The target is Glutaredoxin 2 from Nitrosomonas: MNNRAELRKLIVYGREGCHLCEDMIASLGDLQKEFRFEFVVINIDKDENLTRLYNERVPVLFAVKEKKELCHYFLDLEAFNAYLA

The starting antibody Fv, numbered sequentially along each chain, is: VH: EVQLLESGGGLVQPGGSLRLSCAASGFTFSDYVMSWVRQAPGKGLEWVSSIMDGTGATYYADSVKGRFTISRDNSKNTLYLQMNSLRAEDTAVYYCARLGYGKSAGAGAFDVWGQGTTVTVSS VL: QAVLTQPASLSASPGASASLTCTLRSGINVRIYLIYWYQQKPGSPPQYLLRYYSDGYKQQGSGVPSRFSGSKDASANAGILLISGLQSEDEADYYCMIRRKTSWVFGGGTKLTVL

Structure prediction before any mutation:
């Protein structure tokens, strides 16, 4: 039984012109029809620390409360479903 | 017109090497993840390798890891597969495939395929 | 122990429907996978048909007729490709595919014969 009642919040770390980022964002939008969660997109190039962390890894799907990466490059539906379960 | 054209297949003895090429046209090659998928005679499809856009990170099926190397030259719109230590089980038609993105291209699907090039590994 | 299992062959009459199954290995739950389908005619490369996760998350390939559709049978742990109104040109090999992290896995394929 899933004991979480609060709305789950995710971050997509991405950058302008990143087609894999566009694909992940679009997929998450479709999944919001089926799952209850929020997400925001953060452009890593507007923050030196984020660029340092993620420059070679975008897009990154990050769970805010758990402070962990769920996946990068491609949406990992196994990890996503386990997170929201 | 979006096209992928493989070349470089042929007959080789076990333990030999071949380099496959795939010439791309009609799209911005550097924007796409590119892949090799093979099909042994009378058998099904098997993913072999993919190379990311941007970073150029590479991924391989366990069956070819350590023996095959995928690479790309974005200035020439060309994908490559260097195949070393070839085995009889590597005999197949090798397809170059583009991984689609965005809603219109069926993101995550191999949405464009070449006609394939045949590799035969036989003693 | 194959990740994806498809029956080797299936026959159906023109005008009828064919239901092609893609069964996932025990321990891999079809409900959480995006199932991709491809058609391959003799002498030709595969062509992407469609993908299906749920009715809210699915996509038809470019130019693919609406008589091709996807679904899932959770009790059988299987993805389904439904082809209605069968035509002679639908005679082909059909493959399912899933992505697991950065690996792509195909089923063994089903040869559909339209008699």

All structures and binding effects described here are computed, not measured.

## Round 1: Light-chain 57

The substitution is light-chain Y57→K. The tyrosine, in CDR-L2, hydrogen-bonds to target S27 and rests against D30 and L31 on the same helix. The variant is predicted to bind far worse, so the start remains the working design. No reliable pose emerges, but a flexible, charged chain is probably a poor replacement for a ring here.

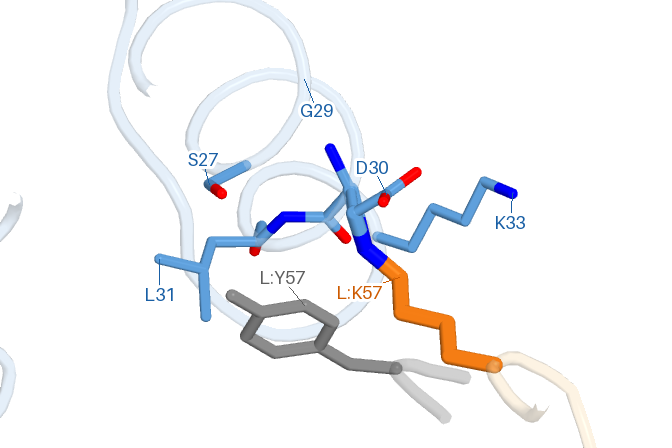
Light-chain Y57→K is shown with the old side chain gray, the new one orange, and target residues including S27, D30 and L31 blue. Each close-up shows one of several predicted models, with close polar atoms joined by dashes; only those that persist from model to model count as bonds in the text.

## Round 2: Light-chain 57 again

Light-chain Y57→F removes only the hydroxyl that bonds to target S27. This greatly strengthens predicted binding and enters the working design. Phenylalanine lies against target S27, D30 and L31, and the light-chain G56 backbone gains a hydrogen bond to target K33. The patch appears to prefer a wholly nonpolar ring.

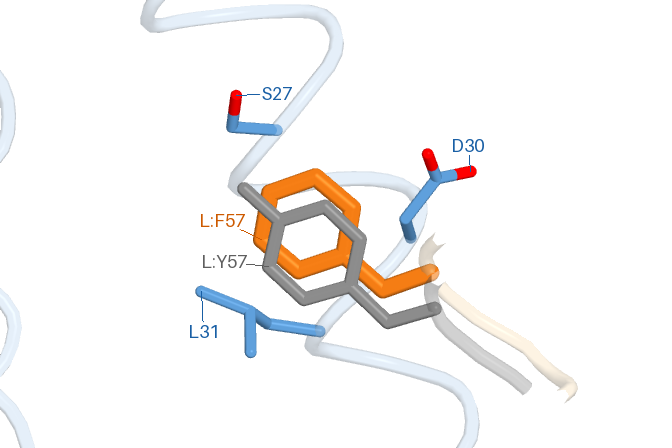
Light-chain Y57→F is shown with target S27, D30 and L31.

## Round 3: Light-chain 28

Light-chain I28→L alters a CDR-L1 residue with no persistent target contact. The computed verdict is stabilizing for binding, and the substitution is kept. Leucine makes no lasting contact either, so the contacts do not explain the gain.

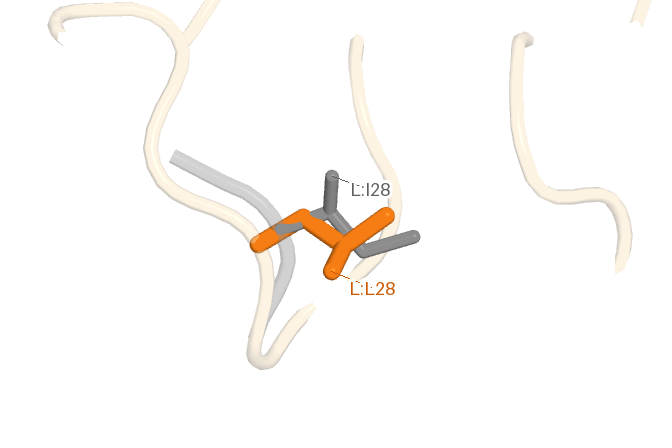
Light-chain I28→L has no target residue near enough to draw.

## Round 4: Light-chain 56

Light-chain G56→F adds a ring where the backbone bonds to target K33. The variant is expected to bind about equally, and glycine stays. The ring meets target K33 and E34, but heavy-chain V33 and Y59 lose touch with target L20 and Y73, perhaps offsetting the gain.

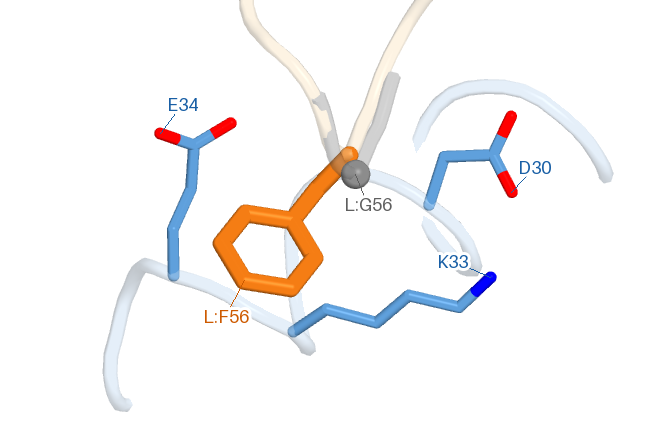
Light-chain G56→F appears beside target D30, K33 and E34.

## Round 5: Heavy-chain 31 and 101, light-chain 56

Heavy-chain D31→I/Y101→V replaces two residues touching target H19, while light-chain G56→I replaces the glycine bonded to target K33. The set sharply weakens modelled binding and is dropped. Both heavy-chain replacements still touch H19, and light-chain I56 meets target K33 and E34. The salt bridge from light-chain K101 to target D76 disappears, which may contribute.

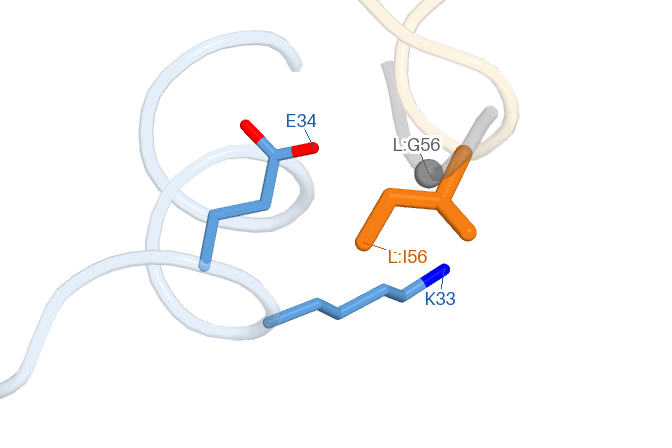
Light-chain G56→I is shown with target K33 and E34.

## Round 6: Heavy-chain 52 and 101, light-chain 32

Heavy-chain M52→Y/Y101→S accompanies light-chain I32→W. On the target, the methionine touches Y73 and F74, the tyrosine H19, and the isoleucine E78 and N81. The predicted effect is destabilizing, and none is kept. Those contacts persist, while heavy-chain Y52 reaches target L20 and heavy-chain S101 hydrogen-bonds to target H19 and E22. However, target E78 loses its packing with light-chain Y33 and its salt bridge with light-chain R100, possibly the greater cost.

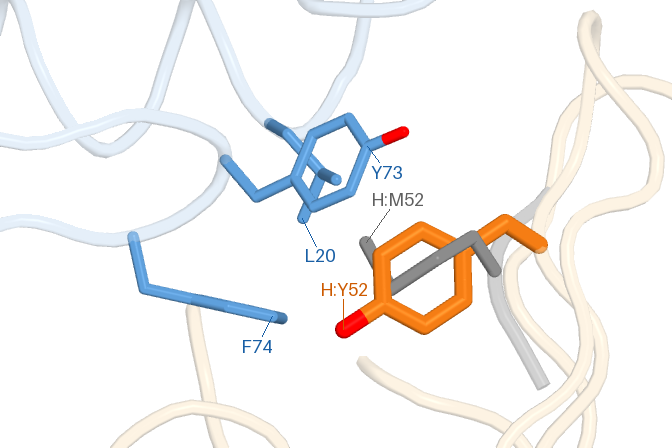
Heavy-chain M52→Y appears with target L20, Y73 and F74.

## Round 7: Light-chain 102

Light-chain T102→A trims a CDR-L3 residue that grazes target F74. The variant is predicted to bind about as well, and threonine stays. Alanine settles against F74, apparently adding little.

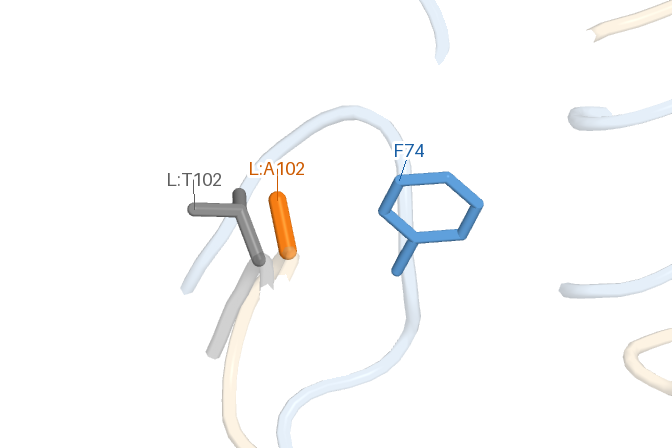
Light-chain T102→A is shown beside target F74.

## Round 8: Heavy-chain 107, light-chain 99 and 100

Heavy-chain A107→V joins light-chain R99→Y/R100→N. The alanine brushes target D23. Light-chain R99 contacts target F74 and hydrogen-bonds to the L75 backbone, while its neighbor R100 pairs with target E78. The substitutions greatly weaken computed binding and are discarded. Valine meets D23 and tyrosine retains F74, but asparagine scarcely reaches E78, which also loses light-chain Y33. Stripping this carboxylate of its partners is a plausible cause.

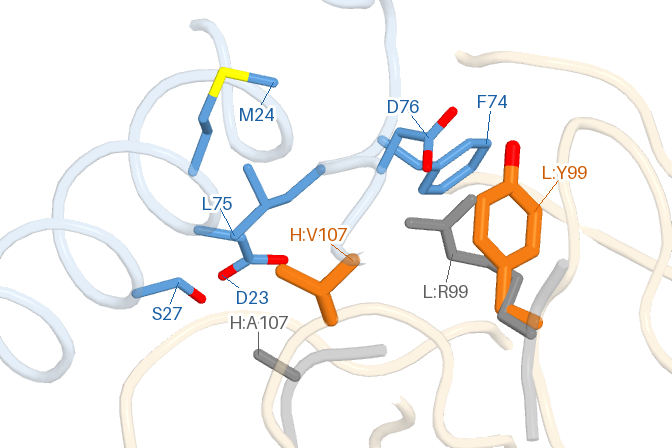
Light-chain R99→Y and heavy-chain A107→V appear with target residues including D23, F74 and L75.

## Round 9: Heavy-chain 55, light-chain 33 and 99

Heavy-chain T55→M comes with light-chain Y33→F/R99→Q. The threonine grazes target E56, the tyrosine touches and hydrogen-bonds to target E78, and the arginine engages target F74 and L75. The modelled verdict is stabilizing, and all three enter the working design. Methionine has no lasting contact, while phenylalanine and glutamine keep the packing without the hydrogen bonds. The heavy-chain G102 backbone gains a bond to target D23, which may help, but no single substitution can be credited.

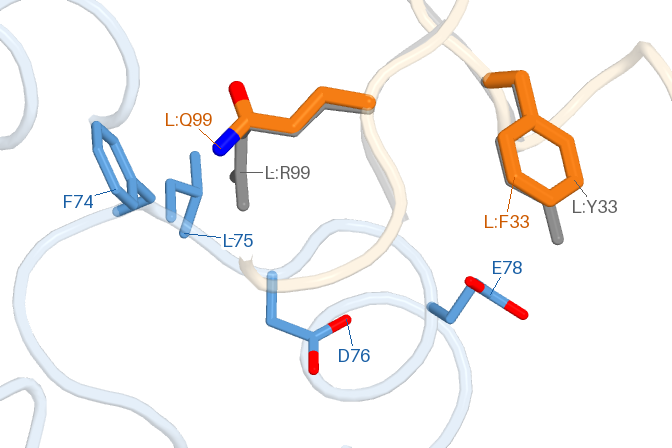
Light-chain Y33→F/R99→Q is shown with target F74, L75, D76 and E78.

## Round 10: Heavy-chain 101, light-chain 32 and 57

Heavy-chain Y101→H is combined with light-chain I32→Y/F57→Y. On the target, the tyrosine now hydrogen-bonds to H19, the isoleucine touches E78 and N81, and the phenylalanine covers S27, D30 and L31. The variant is expected to bind far worse and is set aside. The packing persists, but the H19 bond goes and the S27 bond returns. Round 2 makes the restored hydroxyl at light-chain 57 the leading suspect.

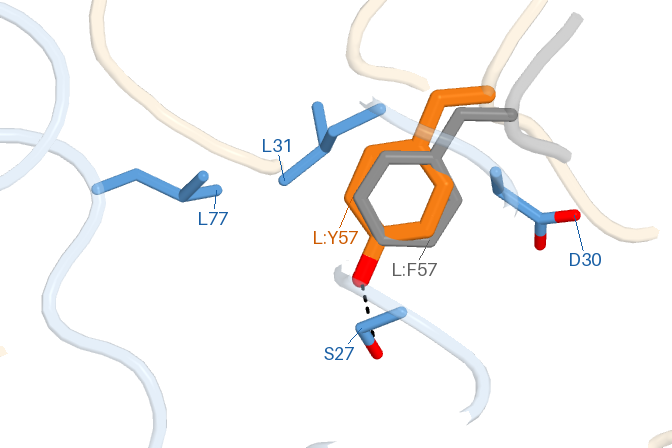
Light-chain F57→Y appears with target S27, D30, L31 and L77.

## Round 11: Heavy-chain 53 and 57, light-chain 100

Heavy-chain D53→L/A57→Y alters residues that skim target L20 and Y73, and light-chain R100→Y replaces the arginine paired with target E78. Together they severely weaken predicted binding and are rejected. The heavy-chain replacements fit more closely against L20 and Y73, but the salt bridges to target E78 and D76 both vanish. Added nonpolar contact seemingly cannot repay that loss.

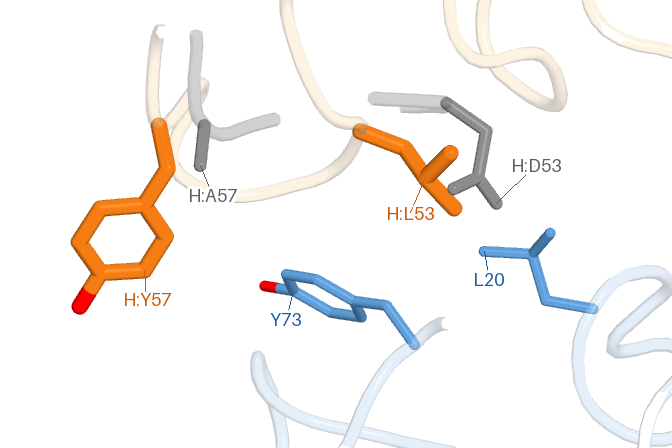
Heavy-chain D53→L/A57→Y is shown with target L20 and Y73.

## Round 12: Heavy-chain 31, 99 and 103

Heavy-chain D31→Y/L99→W/K103→W replaces residues touching target H19, F74 and, faintly, A26. The computed verdict is neutral, and the working design stands. The rings meet target H19, F74 and E22, but heavy-chain G102 loses its bond to target D23, so gains and losses may cancel.

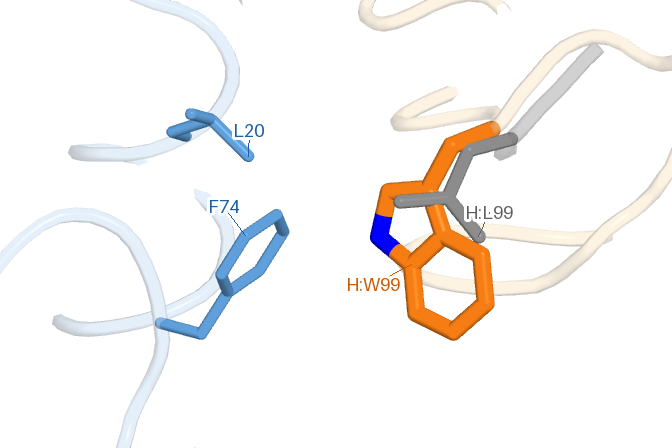
Heavy-chain L99→W appears beside target L20 and F74.

## Round 13: Heavy-chain 100 and 101, light-chain 34

Heavy-chain G100→A/Y101→L accompanies light-chain L34→S. The glycine grazes target D23, the tyrosine bonds to target H19, and the light-chain leucine brushes target L77. The variant is predicted to bind far worse and is dropped. The new leucine touches H19 without a hydrogen bond, and the other two contacts stay marginal. Losing the ring beside H19 may matter, as may altered loop shape.

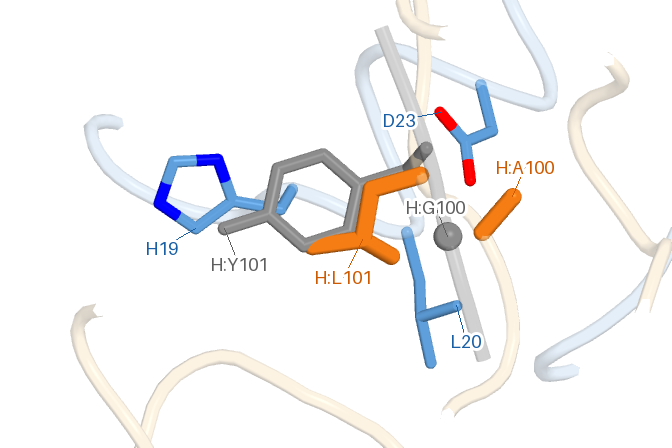
Heavy-chain G100→A/Y101→L is shown with target H19, L20 and D23.

## Round 14: Heavy-chain 105, light-chain 32 and 56

Heavy-chain A105→F joins light-chain I32→F/G56→Y. The alanine has no lasting contact, the isoleucine touches target E78 and N81, and the glycine bonds to target K33. The set weakens modelled binding and is not kept. Heavy-chain F105 finds no partner, light-chain F32 keeps the same neighbors, and light-chain Y56 meets target K33 and E34. These contacts leave the decline unexplained.

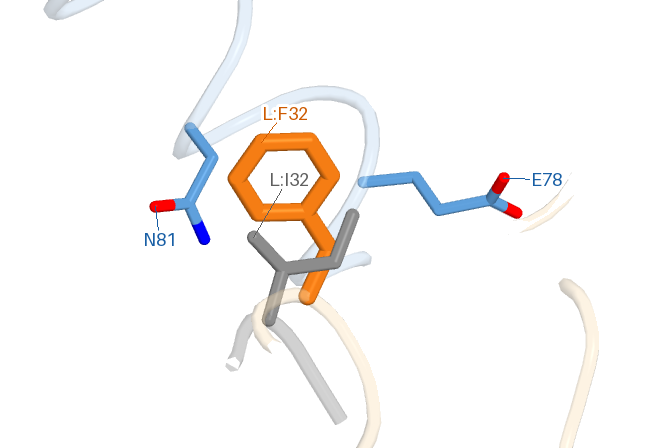
Light-chain I32→F appears with target E78 and N81.

## Round 15: Heavy-chain 52, light-chain 57 and 100

Heavy-chain M52→Y comes with light-chain F57→Q/R100→H. On the target, the methionine touches Y73 and F74, the phenylalanine covers S27, D30 and L31, and the arginine pairs with E78. The predicted effect is strongly destabilizing, and the working design stands. The complex cannot be placed reliably, but removing both the ring and the salt bridge is a likely cause.

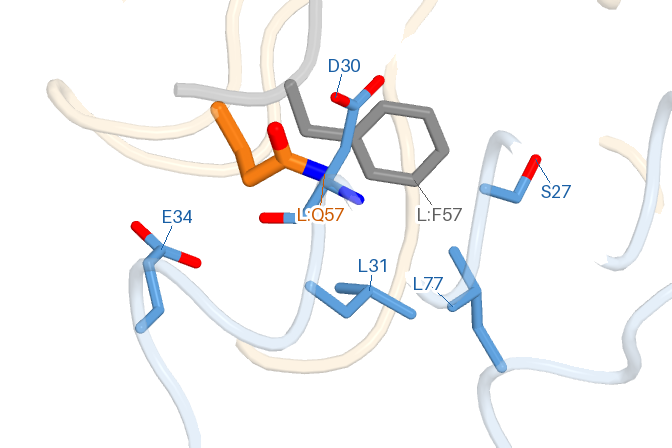
Light-chain F57→Q is shown with target residues including S27, D30 and L31.

## Round 16: Light-chain 101

Light-chain K101→L replaces the lysine that forms a salt bridge with target D76. It weakens computed binding, so lysine stays. Leucine still touches D76, suggesting that the charge matters beyond mere contact.

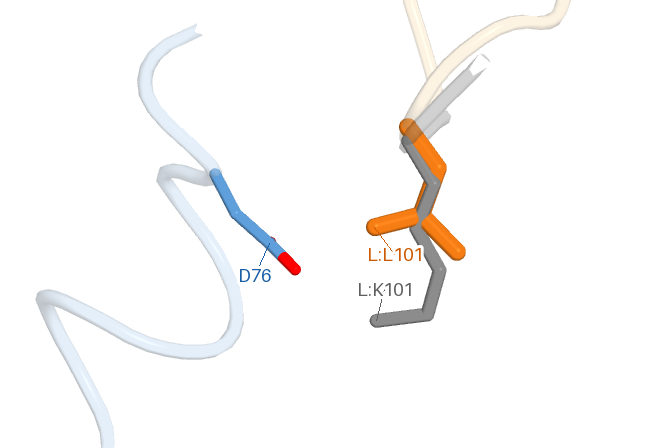
Light-chain K101→L appears beside target D76.

## Round 17: Heavy-chain 54, 55 and 101

Heavy-chain G54→R/M55→T/Y101→H changes two CDR-H2 residues lacking persistent contacts and the tyrosine bonded to target H19. The variant is predicted to bind better and becomes the working design. Arginine hydrogen-bonds to the target N55 backbone, despite the like charge of target R15 nearby. Threonine rests against target E56 and Y73, bonding to the latter, and histidine keeps a ring against H19. The CDR-H2 bonds may explain the gain, though no substitution is tested alone.

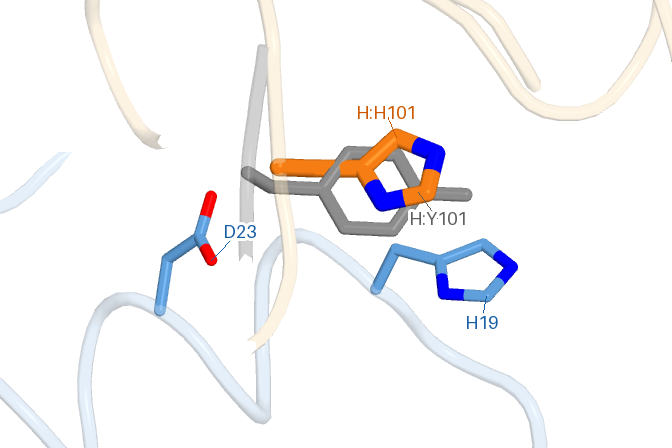
Heavy-chain Y101→H is shown with target H19 and D23.

## The resulting design

The best design carries heavy-chain G54→R/Y101→H and light-chain I28→L/Y33→F/Y57→F/R99→Q, with heavy-chain 55 back at threonine. It is predicted to bind far better than the start.

Its sequence is: VH: EVQLLESGGGLVQPGGSLRLSCAASGFTFSDYVMSWVRQAPGKGLEWVSSIMDRTGATYYADSVKGRFTISRDNSKNTLYLQMNSLRAEDTAVYYCARLGHGKSAGAGAFDVWGQGTTVTVSS VL: QAVLTQPASLSASPGASASLTCTLRSGLNVRIFLIYWYQQKPGSPPQYLLRYYSDGFKQQGSGVPSRFSGSKDASANAGILLISGLQSEDEADYYCMIQRKTSWVFGGGTKLTVL

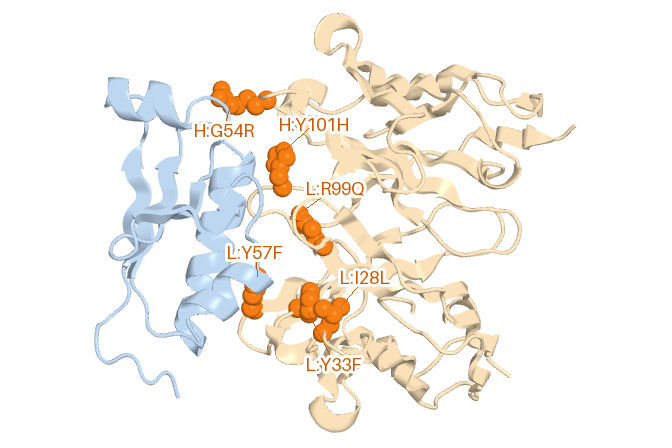
The final complex shows the target in pale blue, the binder in pale orange, and side chains that differ from the start as orange spheres.

The predictions favor phenylalanine at light-chain 57, against the target helix bearing S27, D30 and L31. They also favor positive charges at light-chain 100 and 101, opposite target E78 and D76, although only the lysine at 101 is tested alone. Target Y73 and F74 sit in a largely nonpolar cradle that includes heavy-chain M52, Y59 and L99 and light-chain W104. More tentatively, the predictions favor an aromatic ring at heavy-chain 101 beside target H19, and hydrogen-bonding side chains at heavy-chain 54 and 55.

The changes to avoid, on this computed evidence, are a hydroxyl or lysine at light-chain 57 and the removal of either salt bridge. Extra bulk is no dependable remedy: larger residues at light-chain 32 and 56 never appear in an improved variant.